# A nanobody against a head-tail adaptor protein

The target is a head-tail adaptor protein from Aurantimonas coralicida, or possibly one domain of it. The binding site spans strands, loops and helices, mixing acidic side chains with hydrophobic ones. Every structure and binding outcome here is a computational prediction, with nothing measured.

Target sequence: MTIDFAGLLDAPAYEIFGVEAVLTPVGRLPLTLDVLNHIVEVEEAGDSGVVVPTVRPAVDLQLADLAPAGFGREDLVKAEVTFGGVRYRVLATAPTSNARELRLILIEDA

Starting nanobody: QVQLVESGGGLVQPGRSLRLSCAASGYTGIFARMAWYRQAPGKQRELVASIYTGGSTNYADSVKGRFTISRDNGKNTVYLQMNSLKPEDTAVYYCNVRRGKYWGQGTQVTVSS

Computed backbone of the complex, before any changes:
Amino acid sequence: MTIDFAGLLDAPAYEIFGVEAVLTPVGRLPLTLDVLNHIVEVEEAGDSGVVVPTVRPAVDLQLADLAPAGFGREDLVKAEVTFGGVRYRVLATAPTSNARELRLILIEDA
Amino acid sequence: QVQLVESGGGLVQPGRSLRLSCAASGYTGIFARMAWYRQAPGKQRELVASIYTGGSTNYADSVKGRFTISRDNGKNTVYLQMNSLKPEDTAVYYCNVRRGKYWGQGTQVTVSS
């Protein structure tokens, strides 16, 4: 018997704490999925070129949800993410402490 | 508008099996989470099982080991294999996407001698 740790460990957390988002990579059909909402600090170059910490919205998603929907990690930069009635754009992806997850660093889309 | 159609319910004796299916239409994208809920007379609707496109699943404790949720990969179709059915499994079973937003009409499952 093969144990699916992603199915036994991650899915309960997303079931309990997840919020529903719509992820639409550029030129692709949308994926409606559960995400974990965060605020993260990232280092960015400001207008003066000096790297400073910047606070950004972020979401974590279950990495295994992407491939069956036809998405690779490379498809996600510049993708649209909508949740809580707000539209965001993906600036970057990042790992989390959980190798089965992927973090999307977001900017609110005007 | 998203429409969900359940099928596969019926009257069966205790210990027998049924397979439910549900297809979502009217949406061109993918729902990463699909779920089955049930509601017995006089009770609140309860989660039976959920499945994500990546294959991860959740089950209510009362059905673990007896029921199996599955889906067609990359599609908005979900199934529930119900084995070793008991009278307490009697309920209307509902398919759900969008966490409480889109529900089917339900399919009756009755387990009785």

Numbering is sequential along each chain, with no antibody scheme. Each variant swaps binder residues in the parent sequence, meaning the best design so far.

## CDR1 along the target's strand

We begin with p.Thr28Ser, where the binder's threonine only grazes target Leu29. The swap renders the binder no more or less sticky in the prediction. Serine brushes target Leu29 and Pro30, apparently too lightly to matter, and the parent stays.

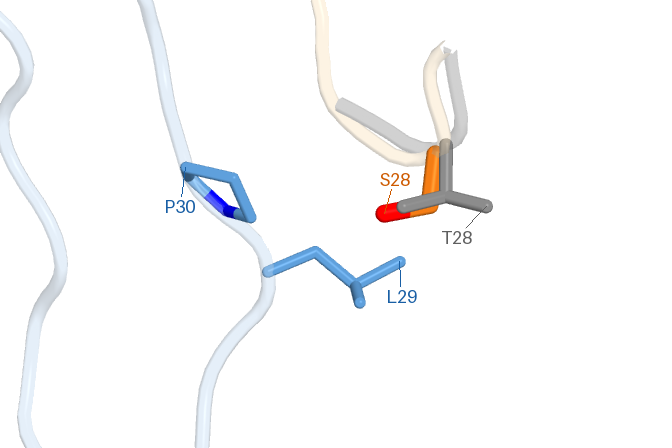
Close-up of p.Thr28Ser near target Leu29 and Pro30, with the old side chain gray, the new one orange and target residues blue. Here and below, any dashes link polar atoms that lie close in one sampled model; the description keeps to bonds found in a majority of the models.

Next is p.Ala32Ser. Binder Ala32 pairs its backbone with target Thr32 and rests against target Leu33. Computed scoring places the variant level with the parent, which stays. Serine keeps both contacts and adds a hydrogen bond to target Asp65, perhaps only repaying the cost of shedding water.

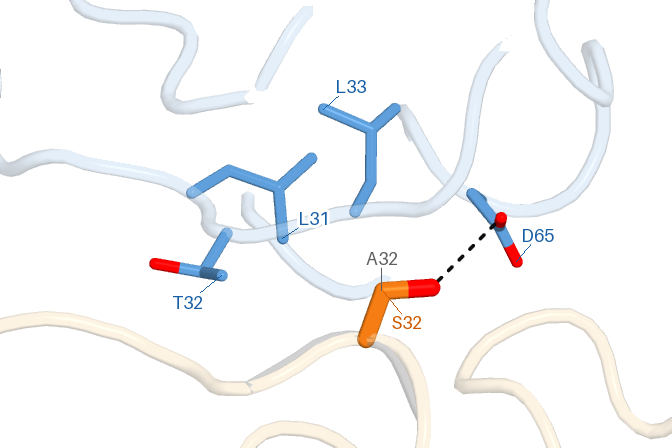
p.Ala32Ser with target Thr32, Leu33 and Asp65.

## Around target Asp34 and Gln62

In p.Tyr52Leu, the outgoing tyrosine lies against target Asp34 and hydrogen-bonds to it. The predicted effect on binding is unfavorable, and no reliable pose emerges. Leucine has neither ring nor hydroxyl, and either could be missed.

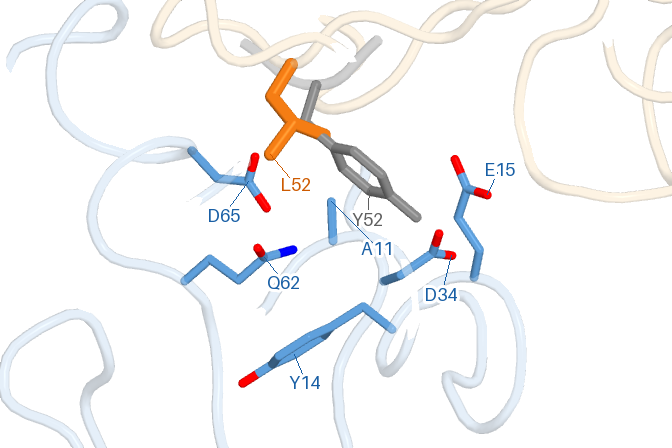
p.Tyr52Leu with target Tyr14, Glu15, Asp34 and Gln62.

With p.Ala32Arg, a long, charged side chain replaces the methyl beside target Leu33. The binder comes out less sticky in the model, without a dependable placement. Acidic neighbors might welcome the charge, but a residue so close to the target's backbone probably has little room.

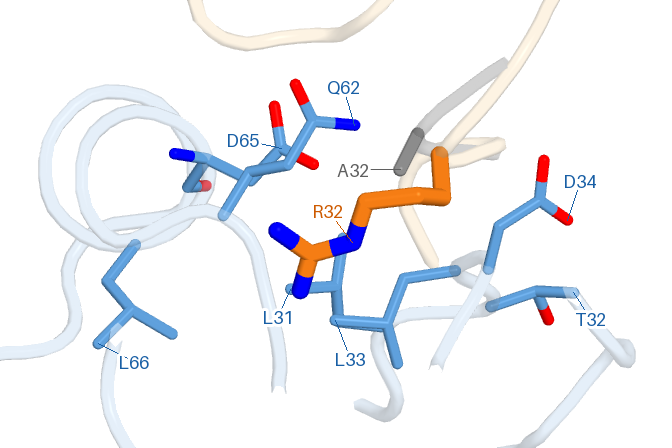
p.Ala32Arg overlaid on the parent's pose, with target Thr32, Leu33, Asp34 and Asp65.

The swap p.Ser56Val replaces a serine that touches target Gly7 and hydrogen-bonds to target Gln62. Predicted binding falls below the parent's, and the docking is uncertain. Valine's side chain cannot make that bond, a plausible cause.

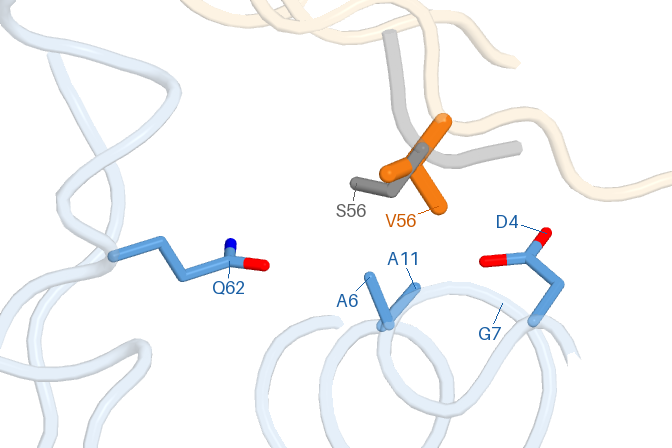
p.Ser56Val with target Gly7, Ala11 and Gln62.

One variant combines p.Tyr52Phe and p.Gly54Phe. The tyrosine bonds to target Asp34, and the glycine's backbone to target Asp65. The expected effect is unfavorable, with no trustworthy pose. The missing hydroxyl, the bulk replacing glycine, or both could be responsible. The starting design remains the parent.

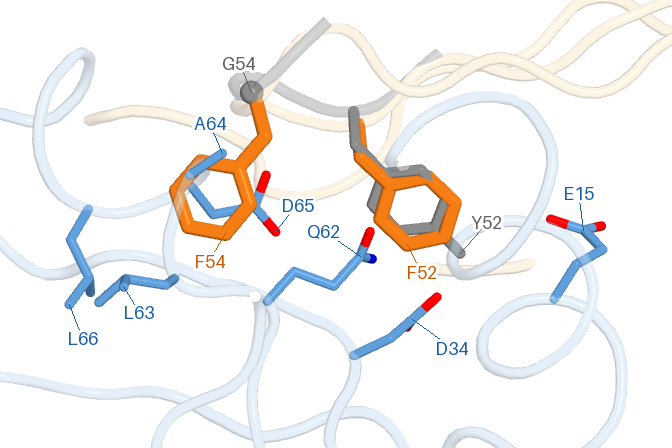
p.Tyr52Phe and p.Gly54Phe overlaid on the parent's pose, with target Asp34, Gln62 and Asp65.

## The patch around target Glu15

In CDR3, p.Arg99Lys replaces an arginine that forms salt bridges with target Glu15 and Asp34 and bonds to the backbone of target Tyr14 and Glu15. This renders the binder stickier in the prediction, giving a new parent sequence. Lysine retains the Asp34 bridge, plus its packing and backbone bond at Glu15. Its compact charged tip may fit better, though the reduced contacts don't explain the gain.

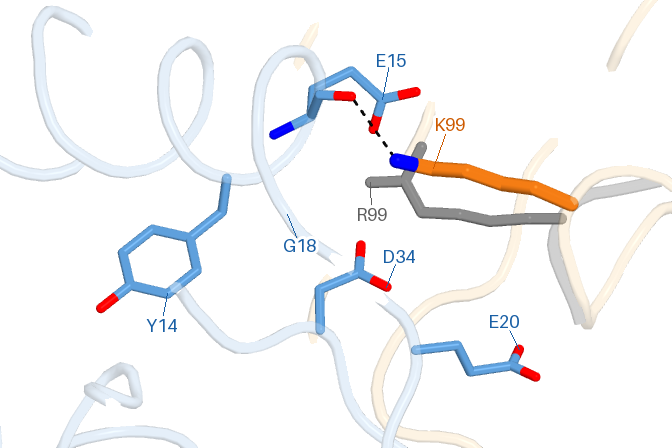
p.Arg99Lys with target Tyr14, Glu15 and Asp34.

Nearby, p.Ser50Thr alters a serine that hydrogen-bonds to target Glu15. Computed scoring puts it below the parent, with no settled pose. Threonine still offers a hydroxyl, so its extra methyl may crowd the site or misdirect the bond.

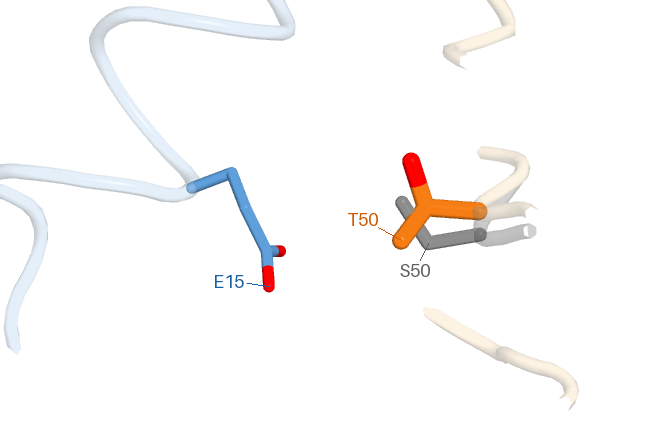
p.Ser50Thr with target Glu15.

## Target Pro30, Thr32 and Glu20

The swap p.Thr28Ala trims a threonine that now skims target Leu29 and Pro30. Its predicted effect is favorable, and it joins the parent sequence. Alanine just brushes Leu29, so contacts offer no explanation. Since serine made no difference, losing the hydroxyl may be what matters.

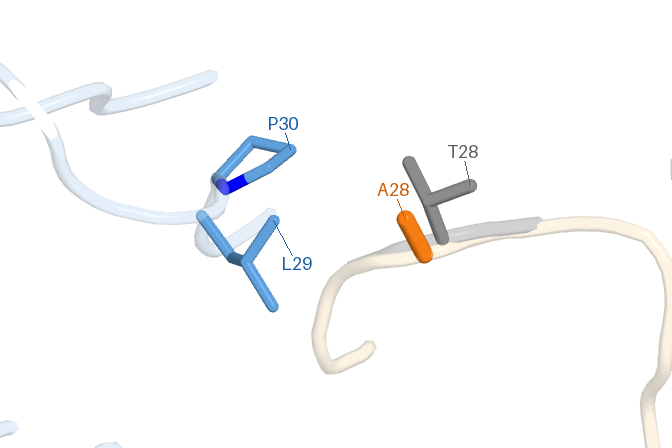
p.Thr28Ala with target Leu29 and Pro30.

Then p.Ala32Pro changes the alanine whose backbone pairs with target Thr32. The modelled binder is about as sticky as before, so alanine stays. Proline lacks an amide hydrogen and loses the pairing, but nestles against target Glu20, Thr32 and Leu33. Binder Tyr52 gains bonds to the backbone of target Tyr14 and Glu15, while binder Tyr27 and Ile30 lose contacts with target Pro30 and Thr32. The trade seems to balance.

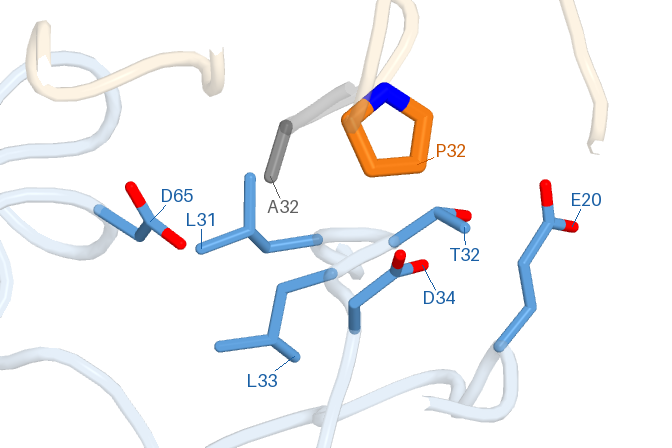
p.Ala32Pro with target Glu20, Thr32 and Leu33.

In p.Arg98Trp, the old arginine forms a salt bridge with target Glu20 and leans on target Glu20 and Thr32. The prediction places this variant above the parent, which it replaces. Tryptophan covers target Glu20, Val22 and Thr32 and bonds to Glu20 through its own backbone, while binder Tyr52 gains a bond to target Glu15's backbone. The salt bridge appears dispensable, perhaps because exposed charges compete with water.

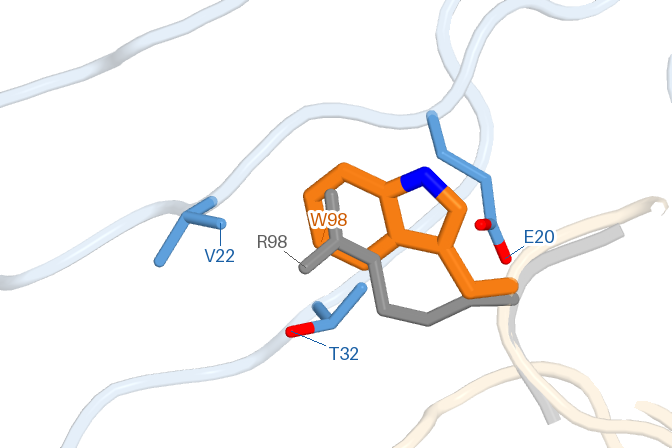
p.Arg98Trp with target Glu20, Val22 and Thr32.

## The Asp65 helix and neighboring strand

The swap p.Thr53Ser removes a methyl from a threonine that bonds to target Asp65's side chain and backbone and touches target Pro68. The computed effect is unfavorable, and threonine stays. Serine preserves all those contacts, leaving the loss unexplained, though the methyl may steady the loop.

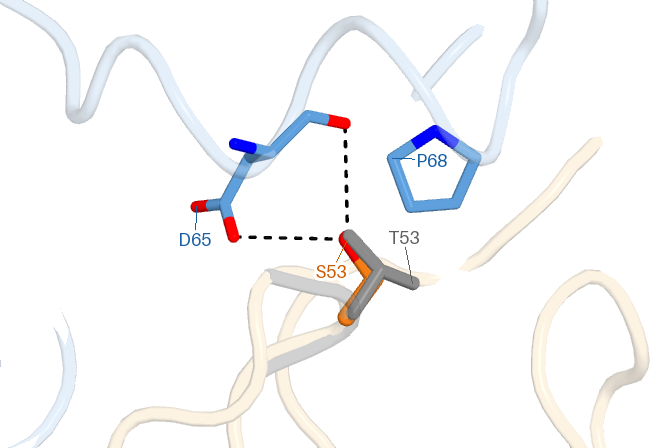
p.Thr53Ser with target Asp65 and Pro68.

Another variant pairs p.Ala32His with p.Thr57Ser. The alanine sits against target Thr32 and Leu33, while the threonine hardly reaches target Ala11. Together they render the binder far less sticky in the model, with no credible pose. Histidine's bulk would echo the arginine result, but the two swaps cannot be separated.

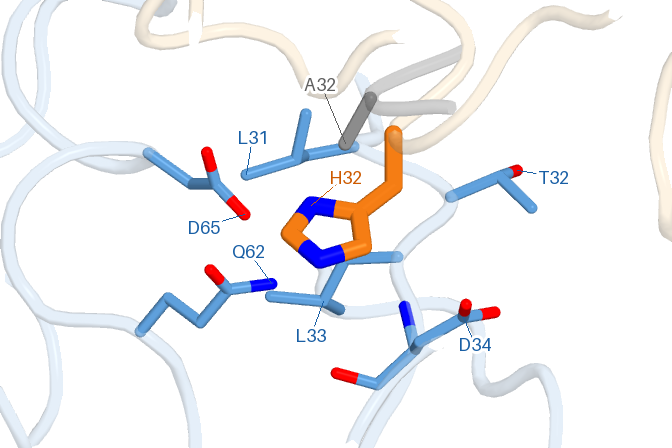
p.Ala32His overlaid on the parent's pose, with target Thr32, Leu33 and Asp34.

With p.Gly29Glu, an acid replaces a glycine in faint contact with target Pro30. Predicted binding lands far below the parent's. Glutamate reaches target Thr32 and binder Ala32 picks up target Asp65, but binder Tyr27 loses its Pro30 packing and Thr32 bond, and binder Gly54 its Asp65 bond. The loop may need glycine's flexibility, and negative charge probably suits this acidic surface poorly.

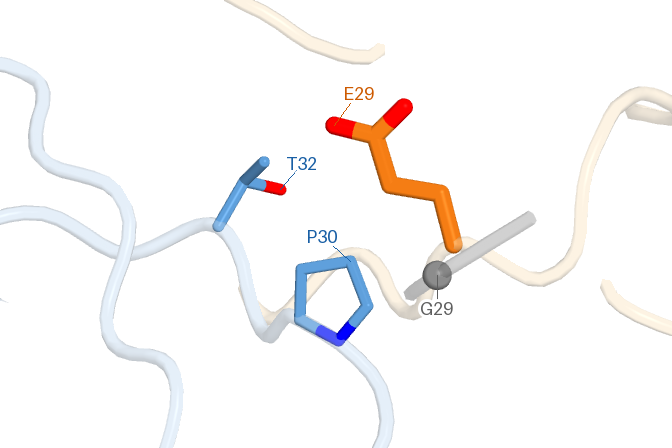
p.Gly29Glu with target Pro30 and Thr32.

Next come p.Tyr27Arg and p.Arg33Asn together. The tyrosine rests on target Pro30 and bonds to target Thr32, while the arginine forms a salt bridge with target Glu15. The expected effect is strongly unfavorable, and no convincing complex forms. Losing either the ring or the bridge could account for it.

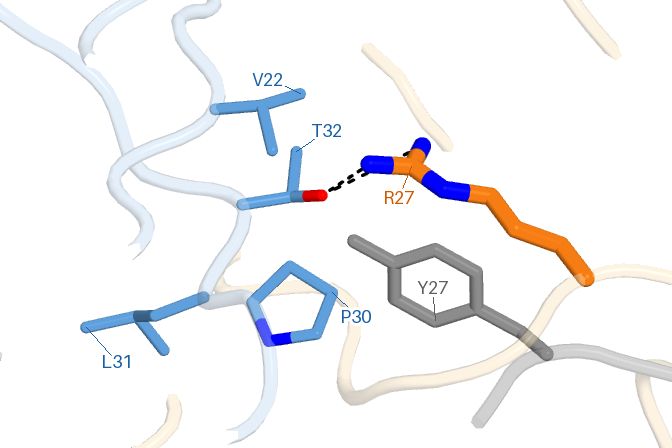
p.Tyr27Arg with target Val22, Pro30 and Thr32.

## Target Leu31 and Ala69 and their surroundings

This variant joins p.Ile30Leu and p.Trp98Ser. The isoleucine pairs its backbone with target Pro30 and Thr32 and touches target Leu31 and Ala69; the tryptophan covers target Glu20, Val22 and Thr32. The pair is predicted to make the binder stickier, and both swaps carry forward.

Leucine keeps isoleucine's contacts, and serine hydrogen-bonds to target Glu20. Binder Thr53 trades its bonds to target Asp65 for packing, while binder Lys99 loses a backbone bond to target Glu20 and settles against target Asp34. Neither swap can take sole credit, but a large ring at position 98 is evidently optional.

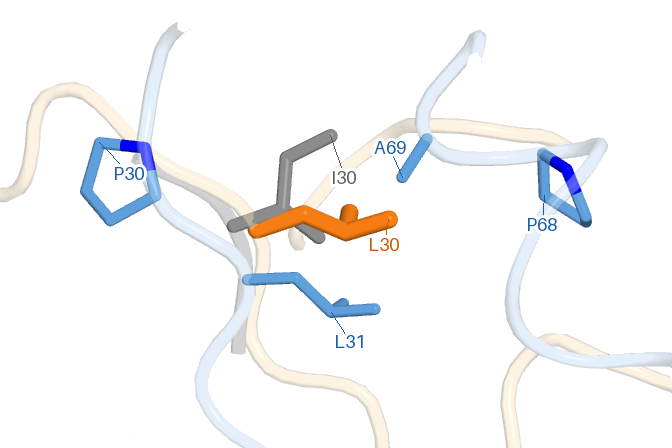
p.Ile30Leu with target Pro30, Leu31, Pro68 and Ala69.

The swap p.Ala32Leu enlarges the alanine lying against target Thr32 and Leu33. Computed scoring places it far below the parent, without a reliable pose. Size is the likely problem: compact serine and proline are tolerated here, while every variant with a larger residue loses ground.

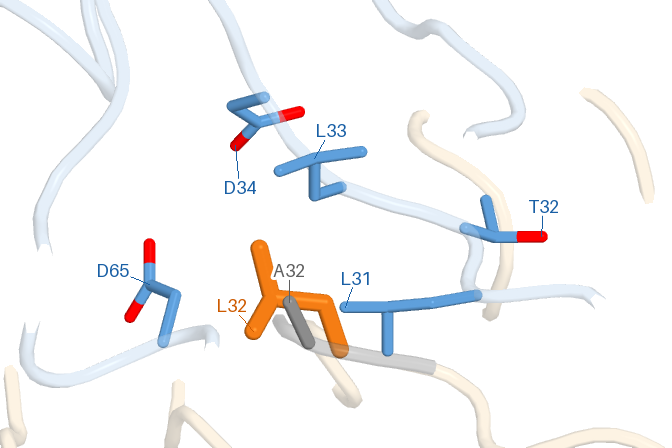
p.Ala32Leu with target Thr32, Leu33 and Asp65.

In p.Leu30Val, the outgoing leucine touches target Leu31 and Ala69 and pairs with the target's backbone. The predicted effect is unfavorable, so leucine stays. Valine keeps the pairing and Leu31 but misses Ala69, while binder Thr53 reverts from packing to hydrogen bonding with target Asp65. Valine is probably too short, as both leucine and isoleucine reach Ala69.

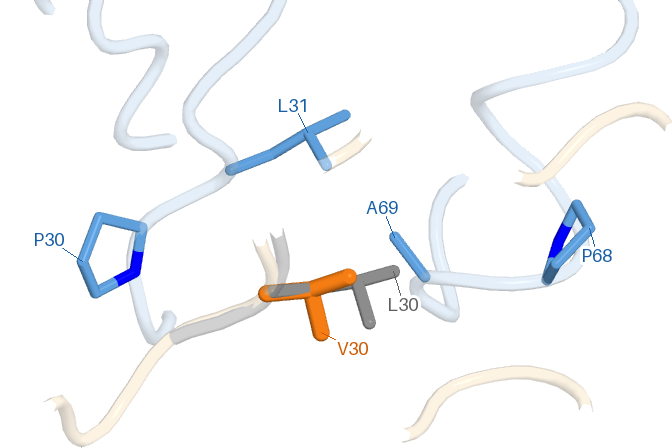
p.Leu30Val with target Pro30, Leu31 and Ala69.

## What this target wants

The best design carries p.Thr28Ala, p.Ile30Leu, p.Arg98Ser and p.Arg99Lys. Its predicted binding is far better than the starting nanobody's, and its interface is confidently modelled.

Final nanobody: QVQLVESGGGLVQPGRSLRLSCAASGYAGLFARMAWYRQAPGKQRELVASIYTGGSTNYADSVKGRFTISRDNGKNTVYLQMNSLKPEDTAVYYCNVSKGKYWGQGTQVTVSS

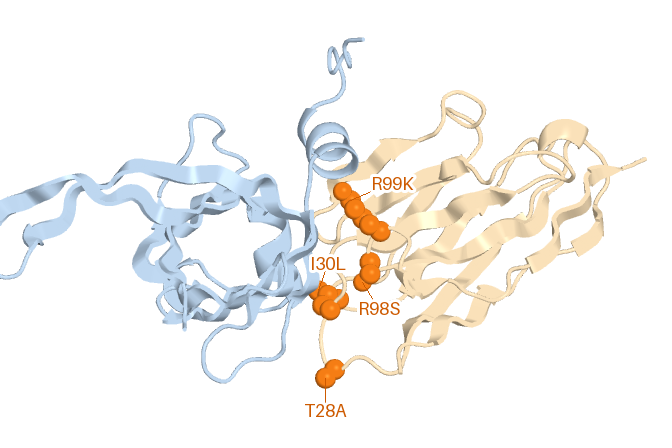
The whole final complex, with the target pale blue, the binder pale orange and side chains that differ from the start as orange spheres.

The predictions favor a CDR1 whose backbone pairs with target Pro30 and Thr32 through binder positions 30 and 32. Position 30 suits a hydrophobic side chain long enough to reach target Ala69, and position 32 a compact one. Alanine is preferred at 28 and glycine at 29, while binder Tyr27 supplies a ring against target Pro30.

Around target Glu15 and Asp34, the models favor positive charges and hydrogen-bond donors: binder Lys99, Arg33, Ser50 and Tyr52, although Arg33, like Tyr27, is never changed alone. Binder Thr53 and Gly54 meet target Asp65, and binder Ser56 bonds to target Gln62. Position 98 needs no charge, with either tryptophan or serine able to engage target Glu20.

The predictions argue against bulk at binder position 32, glutamate at 29, leucine at 52, β-branched residues at 50 and 56, and shortening the side chains at 30 or 53.